Side-chain replacements in a nanobody against an HTH iclR-type domain-containing protein

The target is an HTH iclR-type domain-containing protein from Microbacteriaceae, or possibly one domain of it: MTHESHFVDADSWVAAVDHVVGHPAARPILDETGMEPGTLLAVARVEAVRADAGGIALLSHEQLAECTGLPRATVLRARLALIELGLEHLATAPGAPGTIRRLLCLHCATA

The starting nanobody, numbered sequentially rather than by an antibody scheme: QVQLVESGGALVQPGGSLRLSCAASGFDISTYYMRWYRQAPGKEREWVATIGRSGRSTAYEDSVKGRFTISRDDARNTVYLQMNSLKPEDTAVYYCAKNFAVPGDYLSSSSWGQGTQVTVSS

Predicted complex (target, then binder):
Amino acid sequence: MTHESHFVDADSWVAAVDHVVGHPAARPILDETGMEPGTLLAVARVEAVRADAGGIALLSHEQLAECTGLPRATVLRARLALIELGLEHLATAPGAPGTIRRLLCLHCATA
Amino acid sequence: QVQLVESGGALVQPGGSLRLSCAASGFDISTYYMRWYRQAPGKEREWVATIGRSGRSTAYEDSVKGRFTISRDDARNTVYLQMNSLKPEDTAVYYCAKNFAVPGDYLSSSSWGQGTQVTVSS
Repeated sequence: MTHESHFVDADSWVAAVDHVVGHPAARPILDETGMEPGTLLAVARVEAVRADAGGIALLSHEQLAECTGLPRATVLRARLALIELGLEHLATAPGAPGTIRRLLCLHCATA
Repeated sequence: QVQLVESGGALVQPGGSLRLSCAASGFDISTYYMRWYRQAPGKEREWVATIGRSGRSTAYEDSVKGRFTISRDDARNTVYLQMNSLKPEDTAVYYCAKNFAVPGDYLSSSSWGQGTQVTVSS
């Protein structure tokens, strides 16, 4: 078992998203967020390409909706699903106390 | 502090039944998807079952479908795994979790309890 993984690059993270959404364990999350695997993956691809080198998401929900051509509500549900799947994490960033960042990650810790 | 305490594991004969419990403290399970994993000796920890926040959406690993039922009691902050028609291959330490993890690709860092041992032996 590997321990914590960090964002390495967009291609690696997107591959992890693709693998995870195809796993049966993801189905209740996809069902309850109303997400199809293909839709979630489309959102993930744009988000990863537009993230910074450290995996910090740079697009707002509105910007991500414009880039993907999806309704804002669909983008919101996709990002909620990504958090529940452990592929995104909301955390304070070093050097910016009190500012919440959305991090793309392979093994997001919760606690 | 977030804690998950599994209980109910026992030694049973093949074909027997057990009900596992997972008591959570330090957080409210009502806002989380809850899951069971298991780890047999010498194997990686593997996903067994997931239950959605409403309790209506569930999913099971193929080898346990039709035999195991995950359920939740949010008022008691507890998750259950009813295991029927137990087989020797179900022998493992069972863990509950609030975080998503899949074997073989990557694992999230999560708080794991000590687990509860289920042994199915003739």

Every structure and every verdict on binding here comes from computation, not from experiment.

The first step puts alanine in place of Val102 and phenylalanine in place of Asp105, both in the binder's CDR3. The valine rests on target His23, while the aspartate has no steady partner. The pair ranks about level with the start. Ala102 still reaches His23, Phe105 lies against target Ala16, His19, Val20 and His107, and binder Pro103 gains a backbone hydrogen bond to His19. The replacements may offset each other, or neither may matter much. The starting design remains the template, the best design so far on which each step is built.

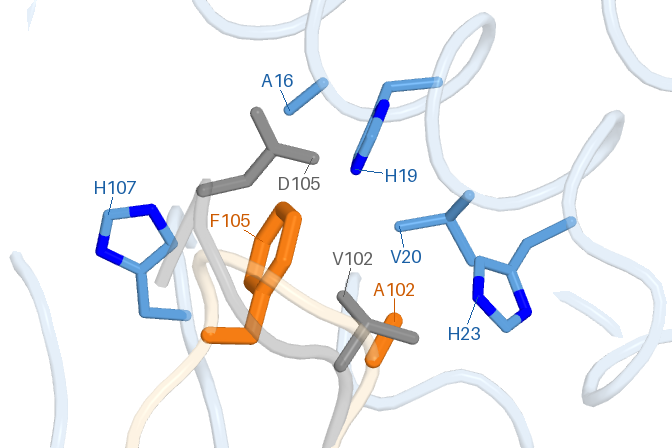
Alanine in place of Val102 and phenylalanine in place of Asp105 (old side chains gray, new ones orange), with the old binder laid onto the new pose beside target Ala16, His19, Val20, His23 and His107 (blue). These views use one predicted model apiece and draw its polar contacts as dashes; some don't hold up in repeat predictions, and the text doesn't count them.

Next comes tyrosine in place of binder Asp105, the same unengaged aspartate, with Val102 left alone. The modelled interface improves, and this design becomes the template. Tyr105 covers Ala16, His19 and Val20 on a target helix, although binder Ser54 loses its hydrogen bond to target Glu32. A ring probably suits this largely nonpolar patch better than a carboxylate does. Why phenylalanine brings no similar gain is unresolved, since that design both lacks the hydroxyl and carries Ala102.

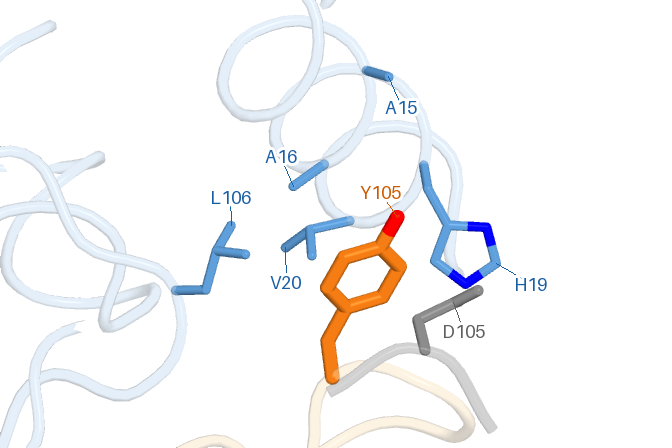
Tyrosine in place of Asp105, with target Ala15, Ala16, His19, Val20 and Leu106.

Also in CDR3, threonine goes in place of Phe100, whose ring sits among target Val20, Ala25, Ala26 and Leu85. This design is predicted to bind worse. Thr100 makes no steady contact. Binder Ser54 regains its bond to target Glu32, but the salt bridge from binder Arg53 to target Glu84 and the hydrogen bond from binder Asn99 to target Thr110 disappear. A small polar side chain likely leaves the hydrophobic site unfilled.

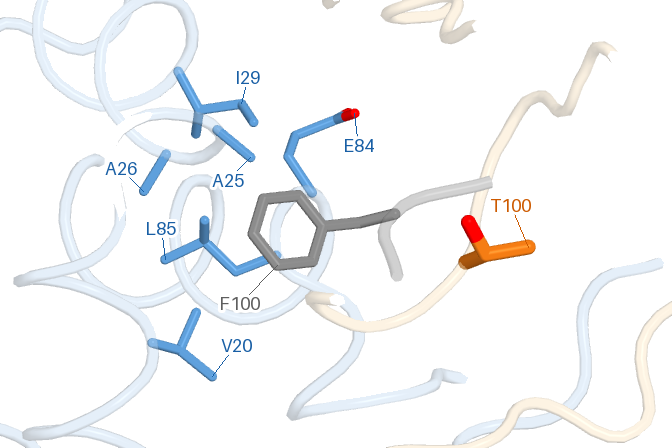
Threonine in place of Phe100, with target Val20, Ala25, Ala26 and Leu85.

In CDR2, tyrosine is tried in place of Arg53, which makes a backbone hydrogen bond to target Glu32 and a salt bridge with target Glu84. The result scores far below the template. Tyr53 manages only a hydrogen bond to Glu84, and binder Ser57 comes away from target Pro28. Losing a positive charge beside two glutamates is the likely cost.

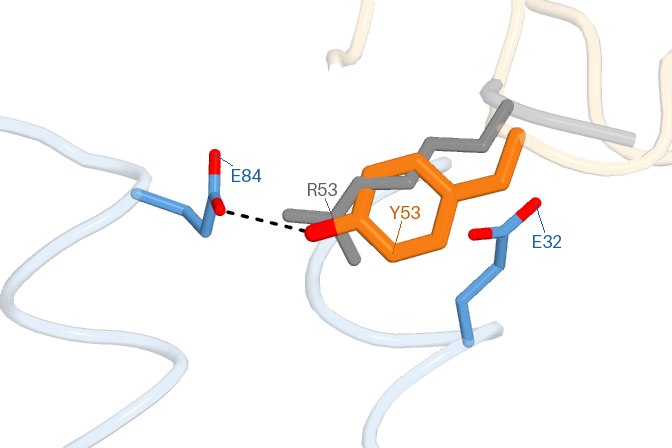
Tyrosine in place of Arg53, with target Glu32 and Glu84.

The next replacement is tryptophan in place of Tyr33, a CDR1 residue lying against target Pro28, Ile29, Glu32 and Glu84 and hydrogen bonding to Glu32. The ranking hardly moves. Trp33 touches the first three but loses Glu84 and the hydrogen bond. Binder Ser57 trades its Pro28 contact for a bond to Glu32, binder Arg53 loses its backbone bond, and framework Trp47 leaves target His23. The site seems to accommodate a larger ring without rewarding it.

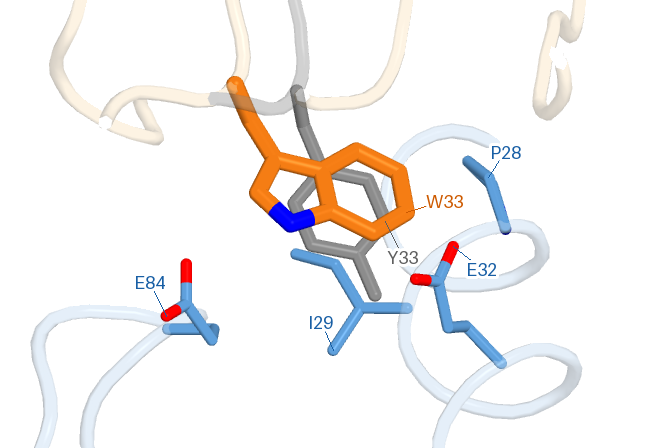
Tryptophan in place of Tyr33, with target Pro28, Ile29, Glu32 and Glu84.

Lysine then goes in place of binder Arg53, the partner of target Glu32 and Glu84. The design ranks better and is carried forward as the template. Lys53 keeps both the backbone hydrogen bond and the salt bridge, and neighbouring Ser54 gains two hydrogen bonds to Glu32, one involving the backbone. Lysine may supply the needed charge while its slimmer tip lets CDR2 settle more closely.

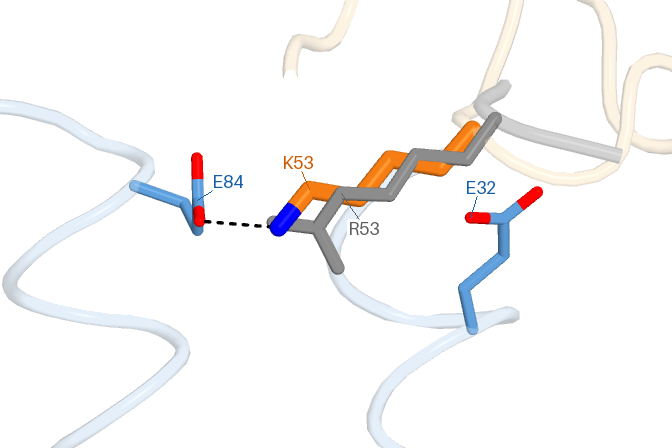
Lysine in place of Arg53, with target Glu32 and Glu84.

Two binder replacements follow together: phenylalanine in place of Tyr33 and tryptophan in place of Tyr106. The first tyrosine touches target Pro28, Ile29, Glu32 and Glu84, and the second, in CDR3, has a backbone hydrogen bond to target His107. The design scores about even with the template. Phe33 keeps all the same neighbours, Trp106 only grazes His107, and binder Ser57 loses its hydrogen bond to target Asp31. Neither tyrosine appears essential.

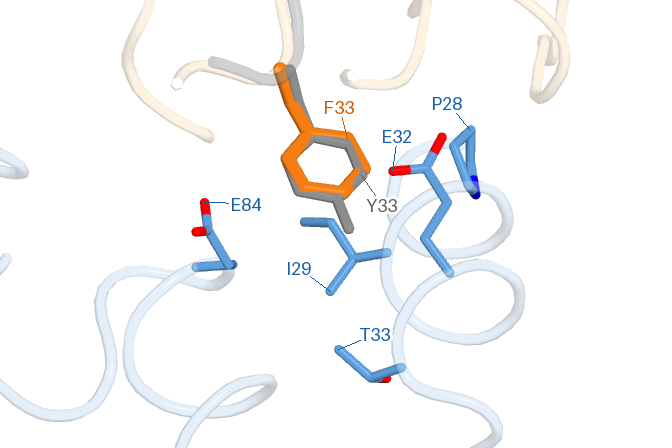
Phenylalanine in place of Tyr33, with target Pro28, Ile29, Glu32, Thr33 and Glu84.

Another CDR3 step puts tyrosine in place of Asn99, which hydrogen bonds to Thr110 near the end of the target chain. The modelled interface deteriorates. Tyr99 also bonds to Thr110 and adds packing against it, so the contacts do not explain the loss.

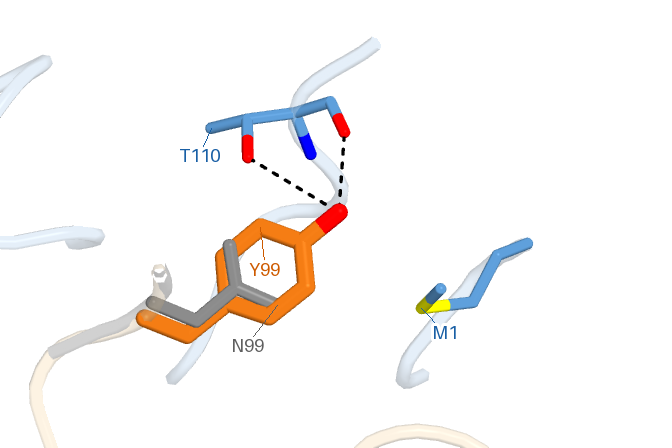
Tyrosine in place of Asn99, with target Met1 and Thr110.

Tryptophan in place of binder Tyr106 is now tried alone, at the residue whose backbone bond holds target His107. Predicted binding is essentially unchanged. This time Trp106 lies against target Val20, Leu87, Leu106 and His107, without the hydrogen bond. The extra packing may only make up for the lost bond, and its absence in the earlier pair suggests that the ring has no settled seat.

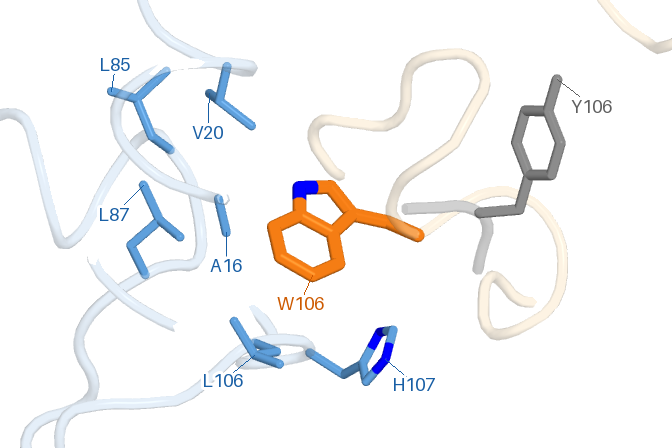
Tryptophan in place of Tyr106, with target Val20, Leu87, Leu106 and His107.

The other half of that pair, phenylalanine in place of binder Tyr33, removes the hydroxyl from the ring against target Pro28, Ile29, Glu32 and Glu84. It ranks alongside the template and is not kept. The packing survives, while binder Ser57 again loses its bond to target Asp31. The hydroxyl seems to contribute little overall.

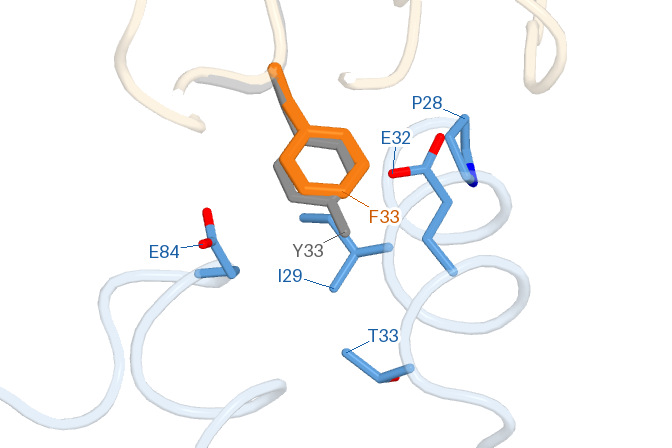
Phenylalanine in place of Tyr33, among target Pro28, Ile29, Glu32, Thr33 and Glu84.

Lysine in place of binder Tyr106 brings a charge to the position bonded to target His107. The modelled interface holds steady. Lys106 retains the backbone hydrogen bond, which needs no particular side chain. With tyrosine, tryptophan and lysine faring alike, this position looks permissive.

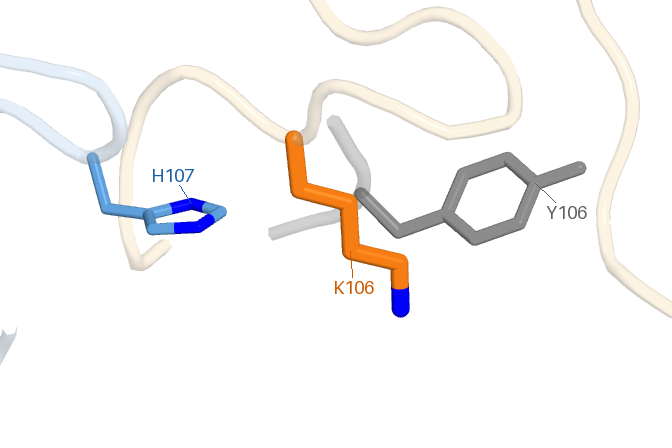
Lysine in place of Tyr106, with target His107.

Back in CDR2, asparagine goes in place of Ser57, which nestles against target Pro28 and Glu32 and hydrogen bonds to target Asp31. The replacement is expected to hurt binding. Asn57 keeps the packing but bonds to Glu32 instead of Asp31. Other designs lose the Asp31 bond without penalty, so a poorer fit of the larger amide against the helix is the more plausible cause.

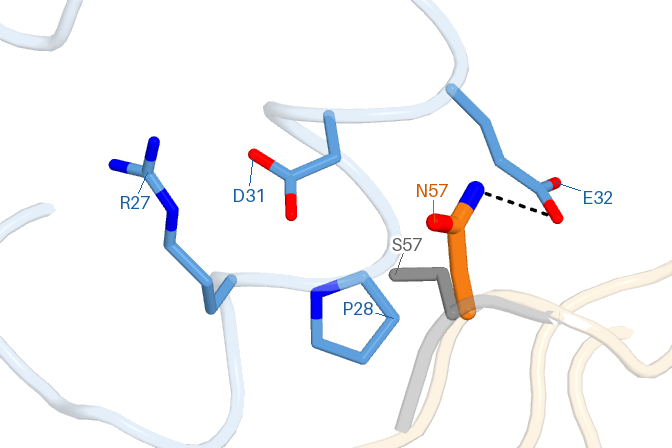
Asparagine in place of Ser57, with target Arg27, Pro28, Asp31 and Glu32.

Aspartate in place of binder Lys53 reverses the charge of the residue that holds target Glu32 and Glu84. This design ranks far worse. The salt bridge and backbone bond vanish, and Asp53 sits close to the like charge of Glu32. Binder Ser54 also loses its backbone bond to Glu32, and binder Ser57 its bond to target Asp31. Repulsion probably loosens the loop, and together with the tyrosine result it points to a need for positive charge here.

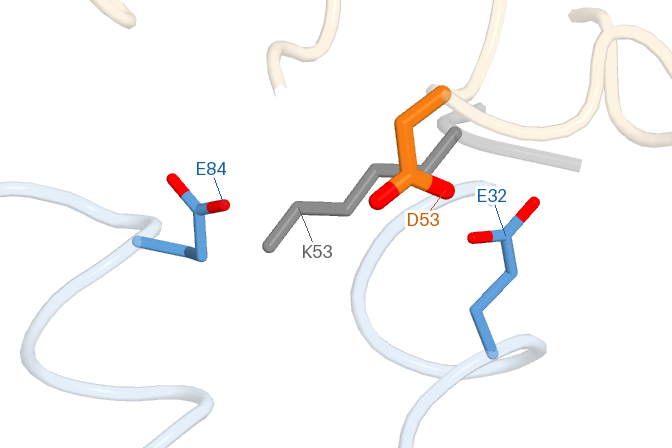
Aspartate in place of Lys53, with target Glu32 and Glu84.

Valine is then tried in place of binder Tyr33, whose ring spans target Pro28, Ile29, Glu32 and Glu84. The modelled interface deteriorates sharply. Val33 reaches only Ile29 and the whole pose shifts, with binder Lys53 losing its backbone bond to Glu32 and binder Ser57 its packing there. In this template, a short branched side chain apparently cannot support the binding pose as the aromatic rings do.

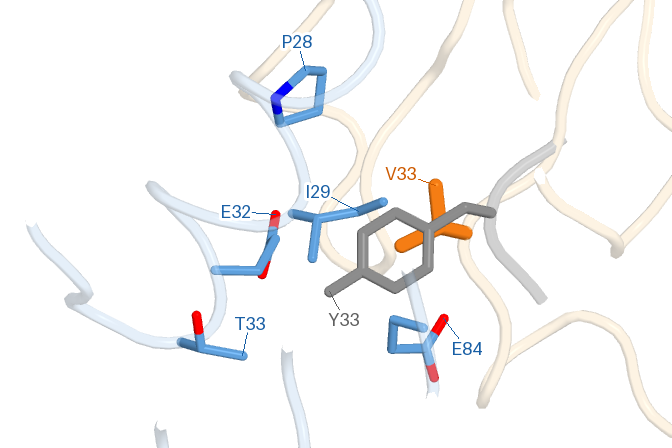
Valine in place of Tyr33, with target Pro28, Ile29, Glu32, Thr33 and Glu84.

The following step puts arginine in place of Ser54, the CDR2 residue with both a backbone and a side-chain hydrogen bond to target Glu32. It scores below the template. Arg54 finds no steady partner, binder Lys53 loses its backbone bond, and binder Ser57 switches its hydrogen bond from target Asp31 to Glu32. Even beside an acidic surface, a positive charge seems to be of little use when the side chain is too long to reproduce serine's close bonds.

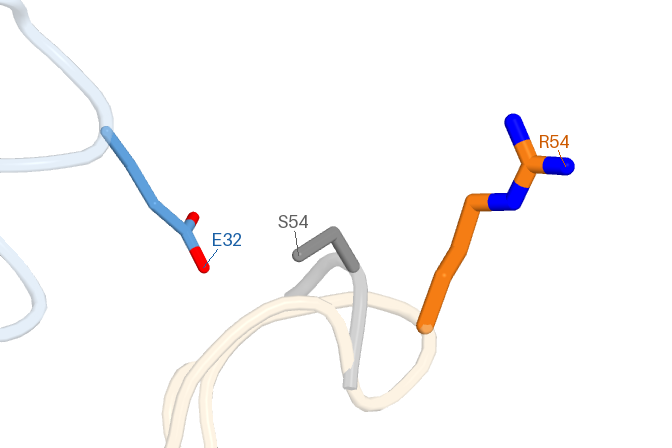
Arginine in place of Ser54, with target Glu32.

Within CDR1, phenylalanine in place of Tyr33 is now combined with tyrosine in place of Arg35. Tyr33 lies on target Pro28, Ile29, Glu32 and Glu84, whereas Arg35 only brushes Ile29 and Glu84. The pair is predicted to bind better and becomes the template. Both new residues touch what the old ones did. Elsewhere, binder Thr50 gains a hydrogen bond to the backbone of target Ala25, and binder Asn99 loses its bond to target Thr110. Phe33 alone is neutral on the same template, so the gain appears to need Tyr35, by itself or together with Phe33. Its faint contacts do not explain why, and the effect may be indirect.

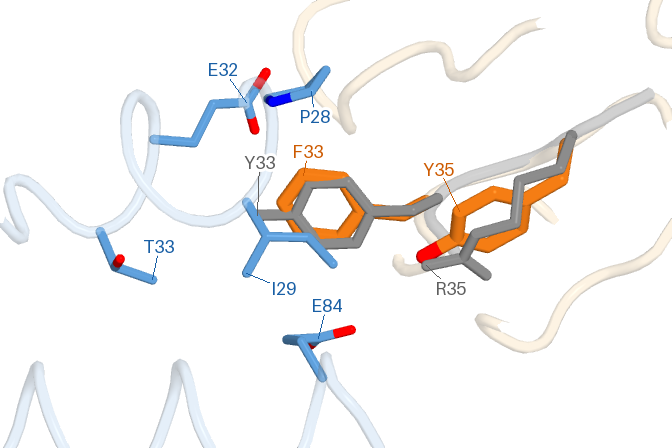
Phenylalanine in place of Tyr33 and tyrosine in place of Arg35, with target Pro28, Ile29, Glu32, Thr33 and Glu84.

Asparagine in place of binder Phe33 comes next, along with phenylalanine in place of Thr58 in CDR2. Phe33 covers target Pro28, Ile29, Glu32 and Glu84, and Thr58 scarcely reaches Pro28. The design ranks worse. Asn33 exchanges the ring's packing for a hydrogen bond to Glu84, Phe58 stays at the margin, and binder Phe100 picks up Ile29. The lost packing could be responsible, but the two replacements cannot be separated.

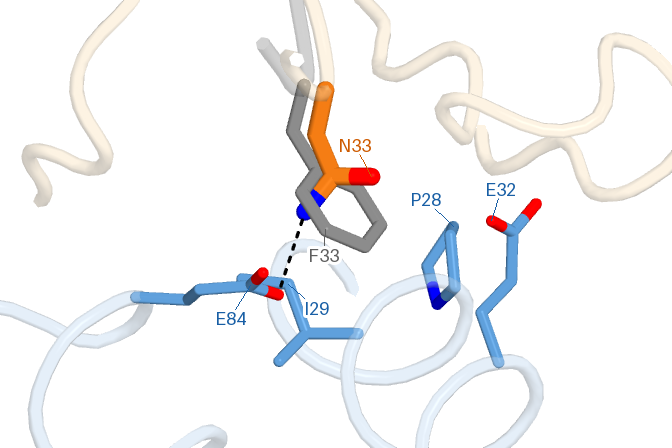
Asparagine in place of Phe33, with target Pro28, Ile29, Glu32 and Glu84.

Serine in place of binder Phe33 is paired with methionine in place of Ser109. The ring has the same target neighbours as before, and Ser109, in CDR3, lightly touches target Ala111. The result is about on a par with the template, which stays. Ser33 contacts only target Ile29, and Met109 has no steady partner. Binder Lys53 adds packing on target Glu84, binder Ser57 a backbone bond to target Glu32, and binder Tyr105 a contact with target Leu106. These gains may offset the missing ring, which is evidently dispensable in at least this design carrying Tyr35 and Met109.

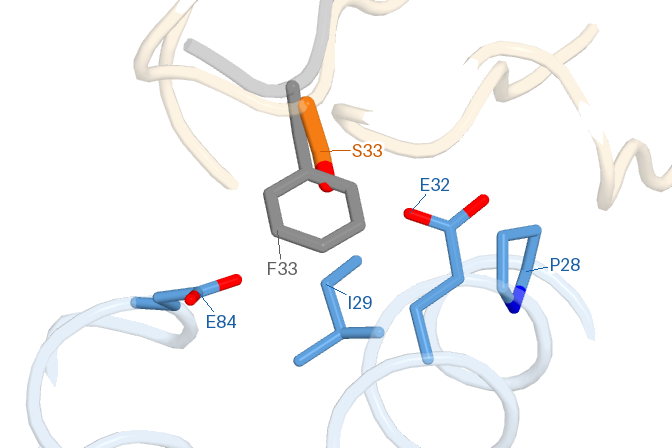
Serine in place of Phe33, with target Pro28, Ile29, Glu32 and Glu84.

The best design overall carries phenylalanine in place of Tyr33, tyrosine in place of Arg35, lysine in place of Arg53 and tyrosine in place of Asp105. It ranks far better than the start, and its interface is predicted with confidence.

Its sequence: QVQLVESGGALVQPGGSLRLSCAASGFDISTYFMYWYRQAPGKEREWVATIGKSGRSTAYEDSVKGRFTISRDDARNTVYLQMNSLKPEDTAVYYCAKNFAVPGYYLSSSSWGQGTQVTVSS

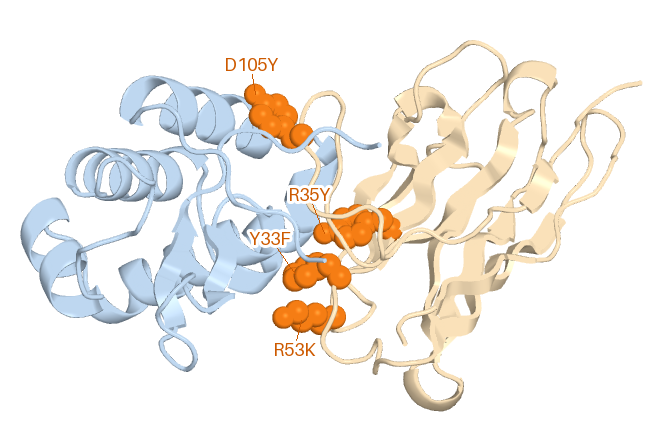
The whole final complex, with the target pale blue, the binder pale orange and the side chains that differ from the start as orange spheres.

Against this target, the predictions favor aromatic rings on the nonpolar helix surfaces and one well-placed positive charge beside the glutamates. Binder Phe100 fills the site formed by target Val20, Ala25, Ala26 and Leu85, and binder Tyr105 covers target Ala16, His19 and Val20. At binder position 53, facing target Glu32 and Glu84, lysine is preferred to arginine, with small serines at 54 and 57 close to Glu32. An aromatic ring at binder position 33, over target Pro28 and Ile29, is the most dependable choice, though serine is tolerated in one combination, and the top design pairs Phe33 with Tyr35. Binder Trp47, Thr50 and Ala59 also line the interface but are never varied, while binder position 106 accepts quite different side chains.

In the binder, the predictions weigh most heavily against aspartate or tyrosine at 53 and valine at 33. They also disfavor shrinking Phe100 to threonine and the larger side chains tried at 54, 57 and 99, even where these offer a complementary charge or added contact.